# Side-chain swaps in a nanobody against a Symbiobacterium nitrate reductase component

Target, a nitrate reductase component from Symbiobacterium (possibly a single domain): MVISGLVFQCDPARVEAVAARLAGVPGLSDITPGGRPGYLVGVLESPGTEASVRTLDHLRAIPGVYSVLPAYIQSVEEDRT

Starting nanobody binder, numbered sequentially along the chain: QVQLQESGGGLEQPGGSLRLSCATSGVISSLNLIGWYRQAPGKQRELVATFASTGSTNYADFVEGRFTISRDNAKNTVYLQMNGLRPEDTAVYYCHAFSFNFGTLTLGRYWGQGTQVTVSS

A model of the two together, with the target as the first chain:
């Protein structure tokens, strides 16, 4: 399981439509506005690195998405117990 | 680090109500997203409801207007009001938070320990 933080830079006029499209992508969660116009952030969980790369390629092709930056960061997920 | 503590779970009859609470150790309004997931035995964890930093709320389709998420910034607490409970709502409910800092590119993802909700069949 590969877990990646993602930053989406989108056309501000289409960001709502992009967010709706992202809700249907397997492995994406926590999609929310990034705090700047046109930005979304989220988490991608994939079975492995190859699957992660394939998903990123598809995300970058979504109309209205200008870029997808994989911002994997020092923060870690806490236990769910 | 943000710590999350759920409360308010319990046993209820079909059609009944429960209010779940999640207290946070930090400033709740600074989180990009806070909300609720649930996991029934033998099933995958699934989203229930979220409250974004912008004030926007989102609900899974199965909620069908029965649950309401709300946030109290002064108490650093998020709530899930659960009405019209059904046996299929039986699960452990987890508080979840997500934060992202543009300046440091720091991602935080946090979970509580869960509170059991049981709706008798």
């Amino acid at each position: 399981m590969v877990i990646s933080g993602l930053v989406f830079q989108c056309d501000p006029a289409r960001v709502e439509a992009v967010a709706a499209r992202l809700a249907g992508v397997p492995g994406l969660s926590d999609i929310t506005p990034g705090g700047r116009p046109g930005y979304l952030v989220g988490v991608l969980e994939s079975p492995g690195t190859e699957a992660s790369v394939r998903t990123l390629d598809h995300l970058r092709a979504i109309p209205g998405v200008y870029s997808v930056l994989p911002a994997y960061i020092q923060s870690v997920e806490e236990d769910r117990t | 680090q943000v710590q999350l503590q759920e409360s308010g779970g319990g046993l209820e009859q079909p059609g009944g109500s429960l209010r779940l609470s999640c207290a946070t150790s930090g400033v709740i309004s600074s989180l990009n997203l806070i909300g609720w997931y649930r996991q029934a035995p033998g099933k995958q964890r699934e989203l229930v409801a979220t409250f974004a930093s912008t004030g926007s709320t989102n609900y899974a389709d199965f909620v069908e207007g029965r649950f309401t998420i709300s946030r109290d910034n002064a108490k650093n607490t998020v709530y899930l009001q659960m009405n019209g409970l059904r046996p299929e709502d039986t699960a452990v409910y987890y508080c979840h938070a997500f934060s992202f800092n543009f300046g440091t590119l720091t991602l935080g993802r946090y979970w509580g320990q869960g509170t059991q909700v049981t709706v008798s069949s």

All structures and binding changes described here are computed predictions, not laboratory measurements.

## Trial 1: A52T

In terms of predicted binding, A52T is neither a gain nor a loss relative to the parent sequence (the best design so far), which is retained. In CDR2, A52 only grazes target T32. Threonine also reaches target P33, but both contacts remain marginal.

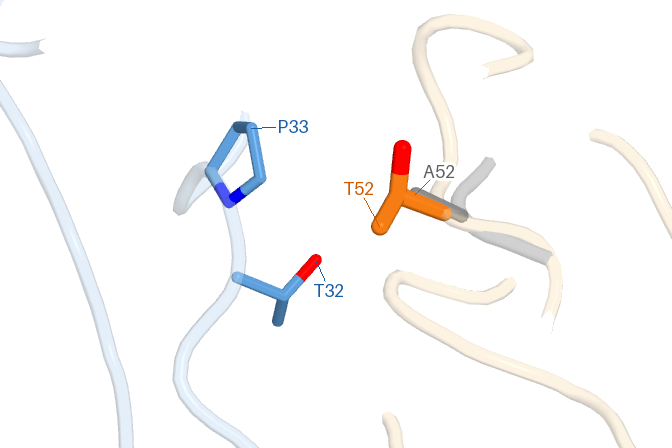
A52T near target T32 and P33, with the old side chain gray, the new one orange and target residues blue. Only one of the repeated predictions is pictured each time, with dashes for its possible hydrogen bonds; the description keeps to bonds found in a majority of the models.

## Trial 2: A52N/F98Y/F102I

Introducing A52N/F98Y/F102I gives a predicted decline in binding. In the parent's CDR3, F98 lies against target D30, T32, V41, G42 and V43, and F102 against target G34, R36 and Y39. The swaps add a hydroxyl to the first ring, remove the second and make position 52 polar. The variant cannot be placed reliably, and their effects are inseparable.

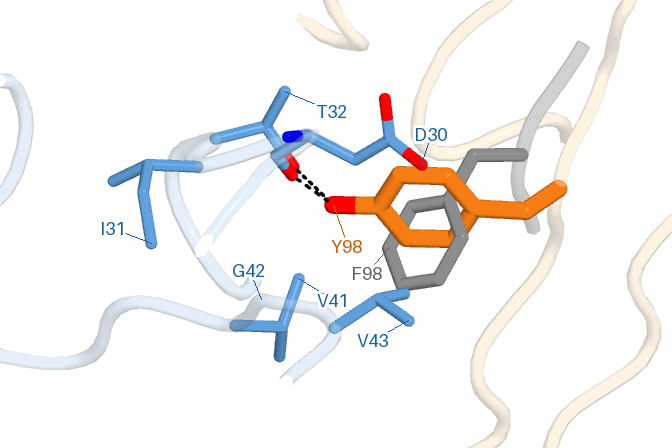
F98Y with target D30, I31, T32 and V41–V43.

## Trial 3: N32I/F100Y/T106E

For N32I/F100Y/T106E, the predicted call is worse. N32 in CDR1 hydrogen-bonds through its backbone to target T32, F100 in CDR3 covers target V7 and V41, and binder T106 has no stable partner. A hydroxyl beside the valines may be unfavorable, but the variant's pose is uncertain and no swap is isolated.

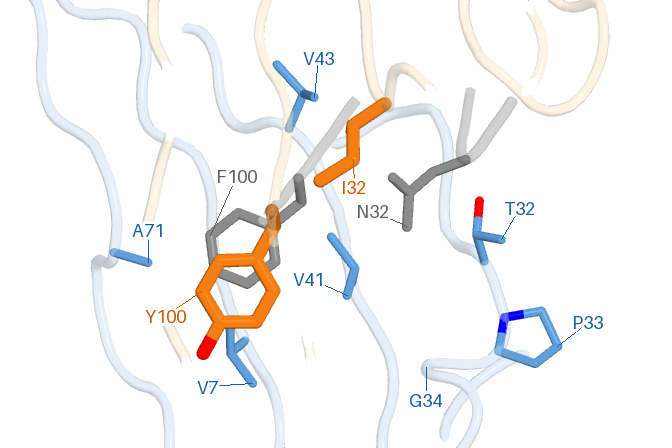
N32I/F100Y with target V7, T32–G34, V41, V43 and A71.

## Trial 4: T106Y/L107I/R109Q

T106Y/L107I/R109Q is expected to make the binder inferior to the parent sequence. In CDR3, L107 rests on target G5 and I73, while R109 forms salt bridges with target D30, E45 and E77 and touches V43. No dependable pose emerges. Losing the charge is a plausible cause, though the other swaps may contribute.

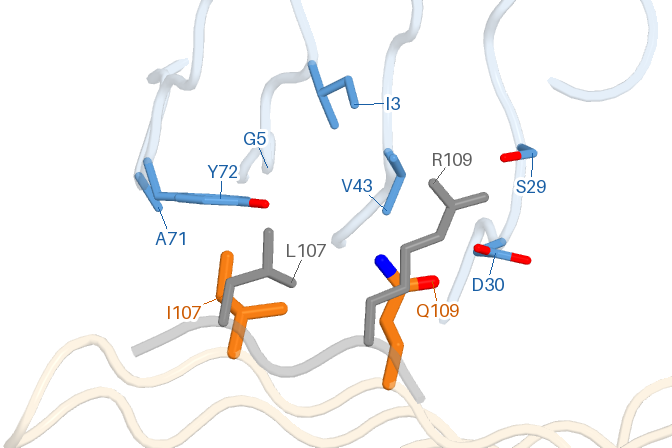
R109Q and L107I with target I3, G5, S29, D30, V43, A71 and Y72.

## Trial 5: F102D

Carrying F102D, the binder is predicted to be impaired in binding relative to the parent sequence, and its placement becomes uncertain. Aspartate might in principle pair with target R36, but it gives up the ring that covers target G34, R36 and Y39. This site appears to value a broad surface over a complementary charge.

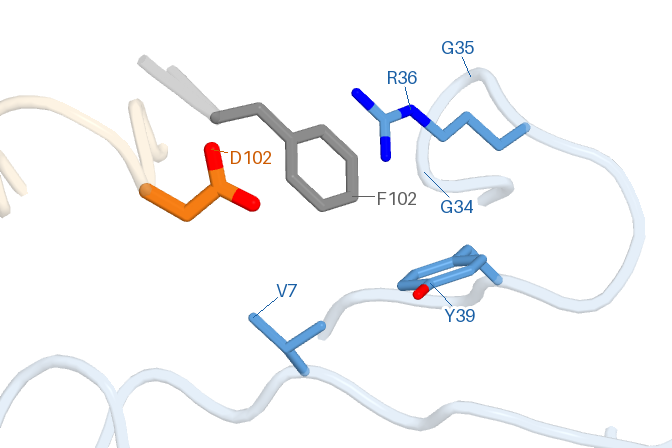
F102D with target V7, G34–R36 and Y39.

## Trial 6: F102Y/L105F/R109N

In modelled binding, F102Y/L105F/R109N is a step backward from the parent sequence. Position 102 stays aromatic, and a ring replaces CDR3 residue L105, which has no steady contact. Asparagine at 109 cannot maintain the salt bridges, which may explain the decline, but no trustworthy pose is available to check this.

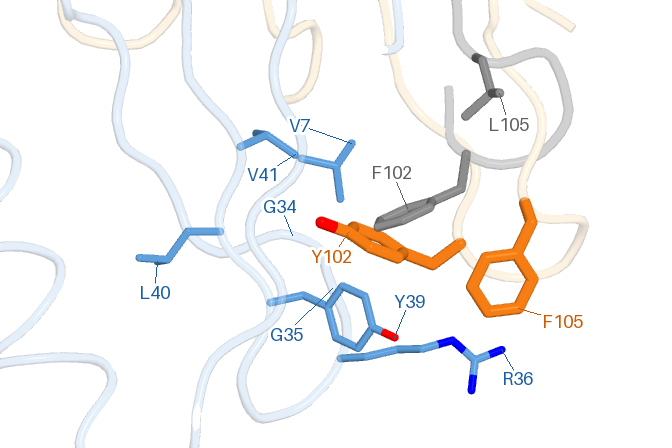
F102Y/L105F with target V7, G34–R36 and Y39–V41.

## Trial 7: N32Y/R109M/Y110F

With N32Y/R109M/Y110F comes a predicted drop in binding. Binder Y110 has no persistent contact to lose, while tyrosine at 32 adds bulk beside target T32. Methionine keeps much of arginine's length but offers the target's acidic residues no charge. The pose is unresolved, and the cause cannot be assigned to one swap.

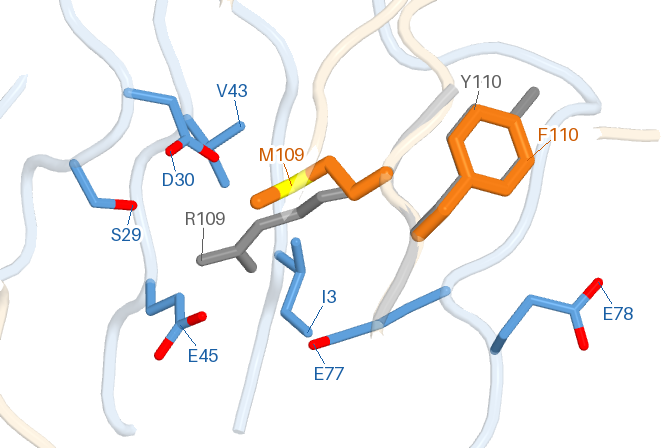
R109M/Y110F laid onto the parent's pose, with target I3, S29, D30, V43, E45, E77 and E78.

## Trial 8: A52V/L105I

The computed call on A52V/L105I is worse. Both swaps introduce β-branched side chains where the parent hardly engages the target, and the variant has no well-defined pose. The contacts do not explain this result, particularly as the similarly shaped threonine is tolerated at 52.

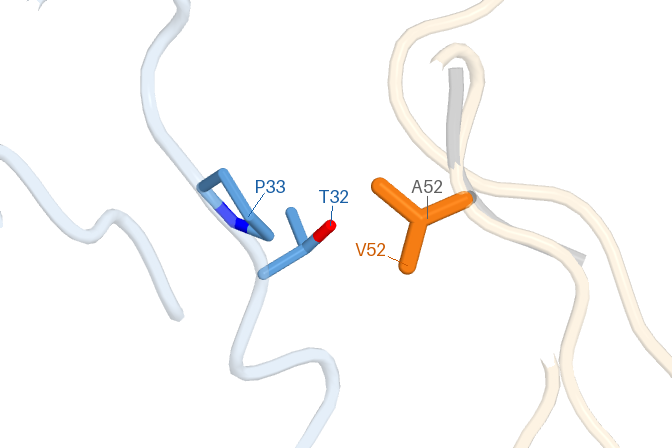
A52V laid onto the parent's pose, with target T32 and P33.

## Trial 9: R109Y

R109Y presumably leaves the binder inferior to the parent sequence in predicted binding. Tyrosine is large and can donate a hydrogen bond, but it cannot form salt bridges with target D30, E45 or E77. This swap alone makes the pose unreliable, suggesting that the charge matters.

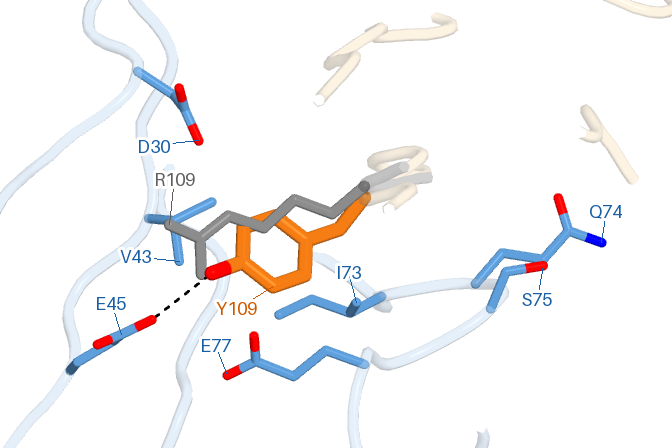
R109Y with target D30, V43, E45, I73–S75 and E77.

## Trial 10: R109I

Bearing R109I, the binder has weaker predicted binding than the parent sequence, again without a settled pose. Isoleucine could suit target V43, but it is short and uncharged. Every replacement at 109 removes the positive charge and accompanies a decline, consistent with arginine anchoring the binder at an acidic patch.

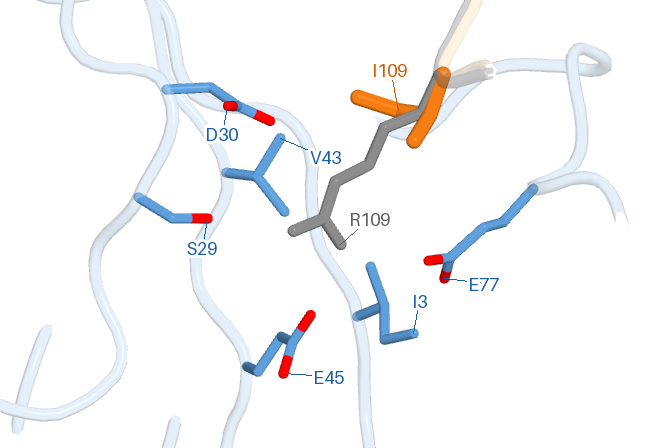
R109I laid onto the parent's pose, with target I3, S29, D30, V43, E45 and E77.

## Trial 11: L33N/G108L

As far as predicted binding goes, L33N/G108L falls behind the parent sequence. L33 in CDR1 leans on target D30 and T32, whereas G108 in CDR3 has no steady partner. A less hydrophobic residue at 33 or added bulk at 108 could be responsible; the uncertain pose does not distinguish them.

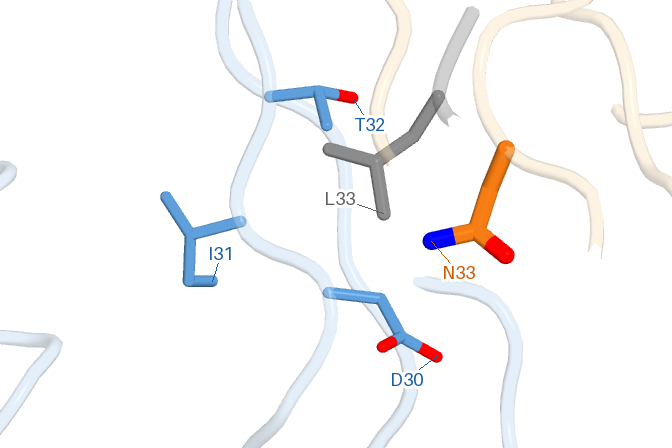
L33N with target D30–T32.

## Trial 12: N32K/G108R

Introduce N32K/G108R and predicted binding declines. The swaps put long, positive side chains beside target T32 and in place of a flexible CDR3 glycine. No credible pose results, so extra positive charge does not seem helpful in itself, despite the target's acidic residues.

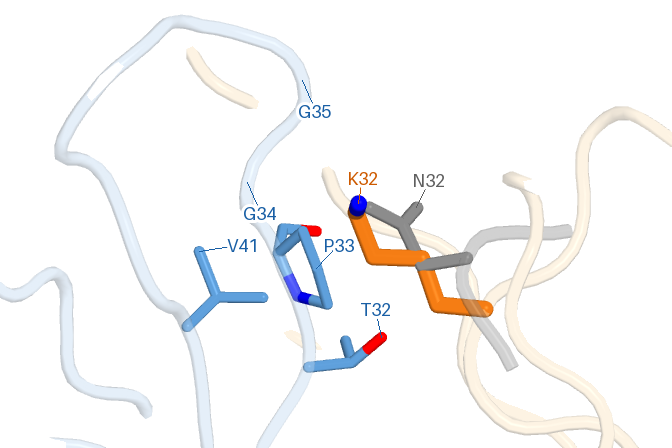
N32K laid onto the parent's pose, with target T32–G35 and V41.

## Trial 13: F98N/L105F

For F98N/L105F, the predicted call is far better, and the variant becomes the parent sequence. N98 trades the ring's broad contact for a hydrogen bond to target D30. F105, unlike the leucine, settles against target V7, L69, P70 and A71, and forms a backbone-to-backbone hydrogen bond with target Y72.

Elsewhere, binder N32 gains a hydrogen bond to the backbone of target G34, framework Y37 bonds to target D30, and framework W111 pairs its backbone with target V76. Binder R109 loses its salt bridge to target E45. These changes suggest that CDR3 reseats, with F105 covering a hydrophobic patch. Neither swap can take sole credit, and L105F also appears in the less favorable variant of trial 6.

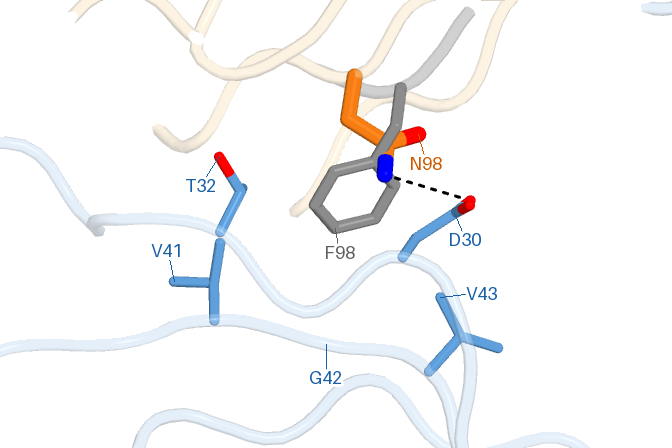
F98N with target D30, T32 and V41–V43.

## Trial 14: T54S/F102W/G108S

T54S/F102W/G108S is expected to make the binder superior to the parent sequence, and is carried forward. Serine at 54 in CDR2 loosens the contact with target P33. W102 keeps the phenylalanine's contacts with target G34, R36 and Y39, loses G35, and adds a hydrogen bond to the G34 backbone, probably through its indole NH. S108 hydrogen-bonds to target Q74, which glycine only brushes.

Binder T106 now meets target Q74 and binder R109 meets I73, while the N32 bond to target G34 and the F105 contact with target P70 lapse. The new hydrogen bonds plausibly outweigh these losses, though no swap is tested alone.

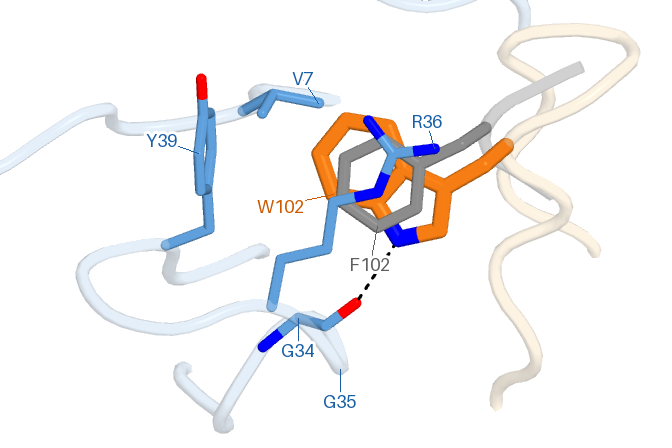
F102W with target V7, G34–R36 and Y39.

## Trial 15: N98L

Carrying N98L, the binder is improved in predicted binding and becomes the new parent sequence. Leucine gives up the hydrogen bond to target D30 and only skims target D30, T32, V41 and V43. Meanwhile, binder L107 reaches target V41, F105 regains target P70, and framework Q3 meets target E78. The benefit may be indirect, with a mid-sized nonpolar residue beside the valines letting its neighbors fit more closely.

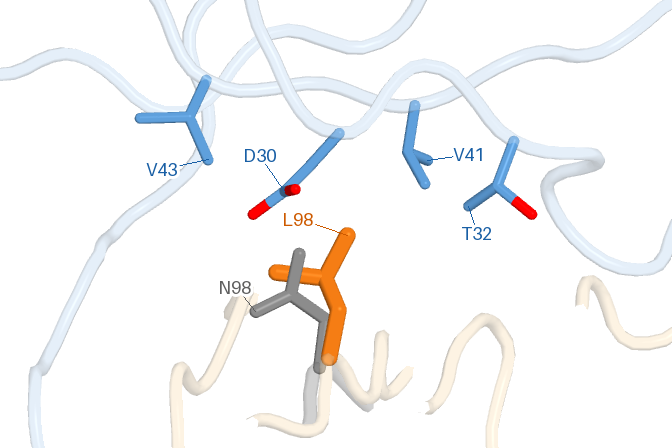
N98L with target D30, T32, V41 and V43.

## Trial 16: W102P

In terms of predicted binding, W102P is a large step backward from the parent sequence, which is retained. Proline can neither bond to the backbone of target G34 as tryptophan does nor span target R36 and Y39, and it may distort CDR3. The variant cannot be positioned with confidence.

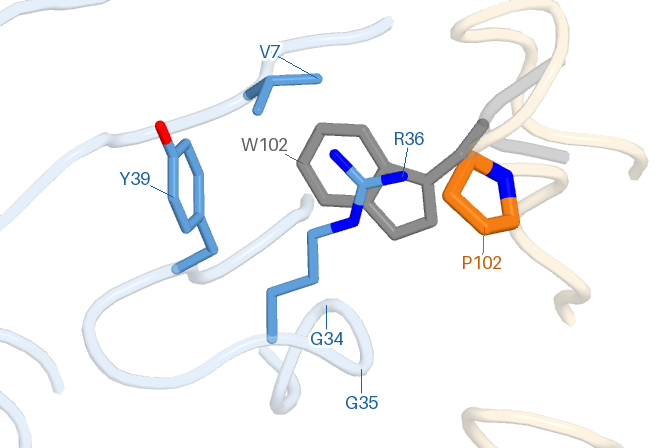
W102P laid onto the parent's pose, with target V7, G34–R36 and Y39.

## What the predictions favor

The best design, from trial 15, carries T54S/F98L/F102W/L105F/G108S. It has a confidently modelled interface and far better predicted binding than the start.

Final sequence: QVQLQESGGGLEQPGGSLRLSCATSGVISSLNLIGWYRQAPGKQRELVATFASSGSTNYADFVEGRFTISRDNAKNTVYLQMNGLRPEDTAVYYCHALSFNWGTFTLSRYWGQGTQVTVSS

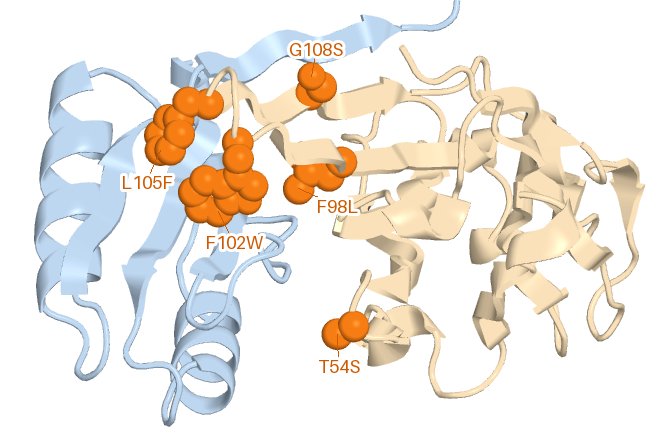
The final complex, with the target pale blue, the binder pale orange and side chains that differ from the start as orange spheres.

CDR3 carries most of the modelled interface. Binder F105, L107, R109 and framework W111 make backbone hydrogen bonds along target Y72, Q74, V76 and E78, much as a paired β-strand would. Binder N32 and L33 lie against target T32, while Y37 and H96 hydrogen-bond to target D30.

The predictions favor hydrophobic side chains over the target's nonpolar face: F100 on target V7 and V41, F105 on V7 and L69–A71, and L107 on V41. In this arrangement, position 98 prefers leucine to asparagine. Position 102 suits a large aromatic against target R36 and Y39, with tryptophan also reaching the G34 backbone, and a small serine at 108 can bond to target Q74. Arginine is favored at 109, where it forms a salt bridge with target E45 in the final model.

The clearest things to avoid are an uncharged residue at 109 and aspartate or proline at 102. Swaps at 32 and 33 and bulky residues at 108 also accompany predicted losses, but only in combinations, so the evidence against them is weaker.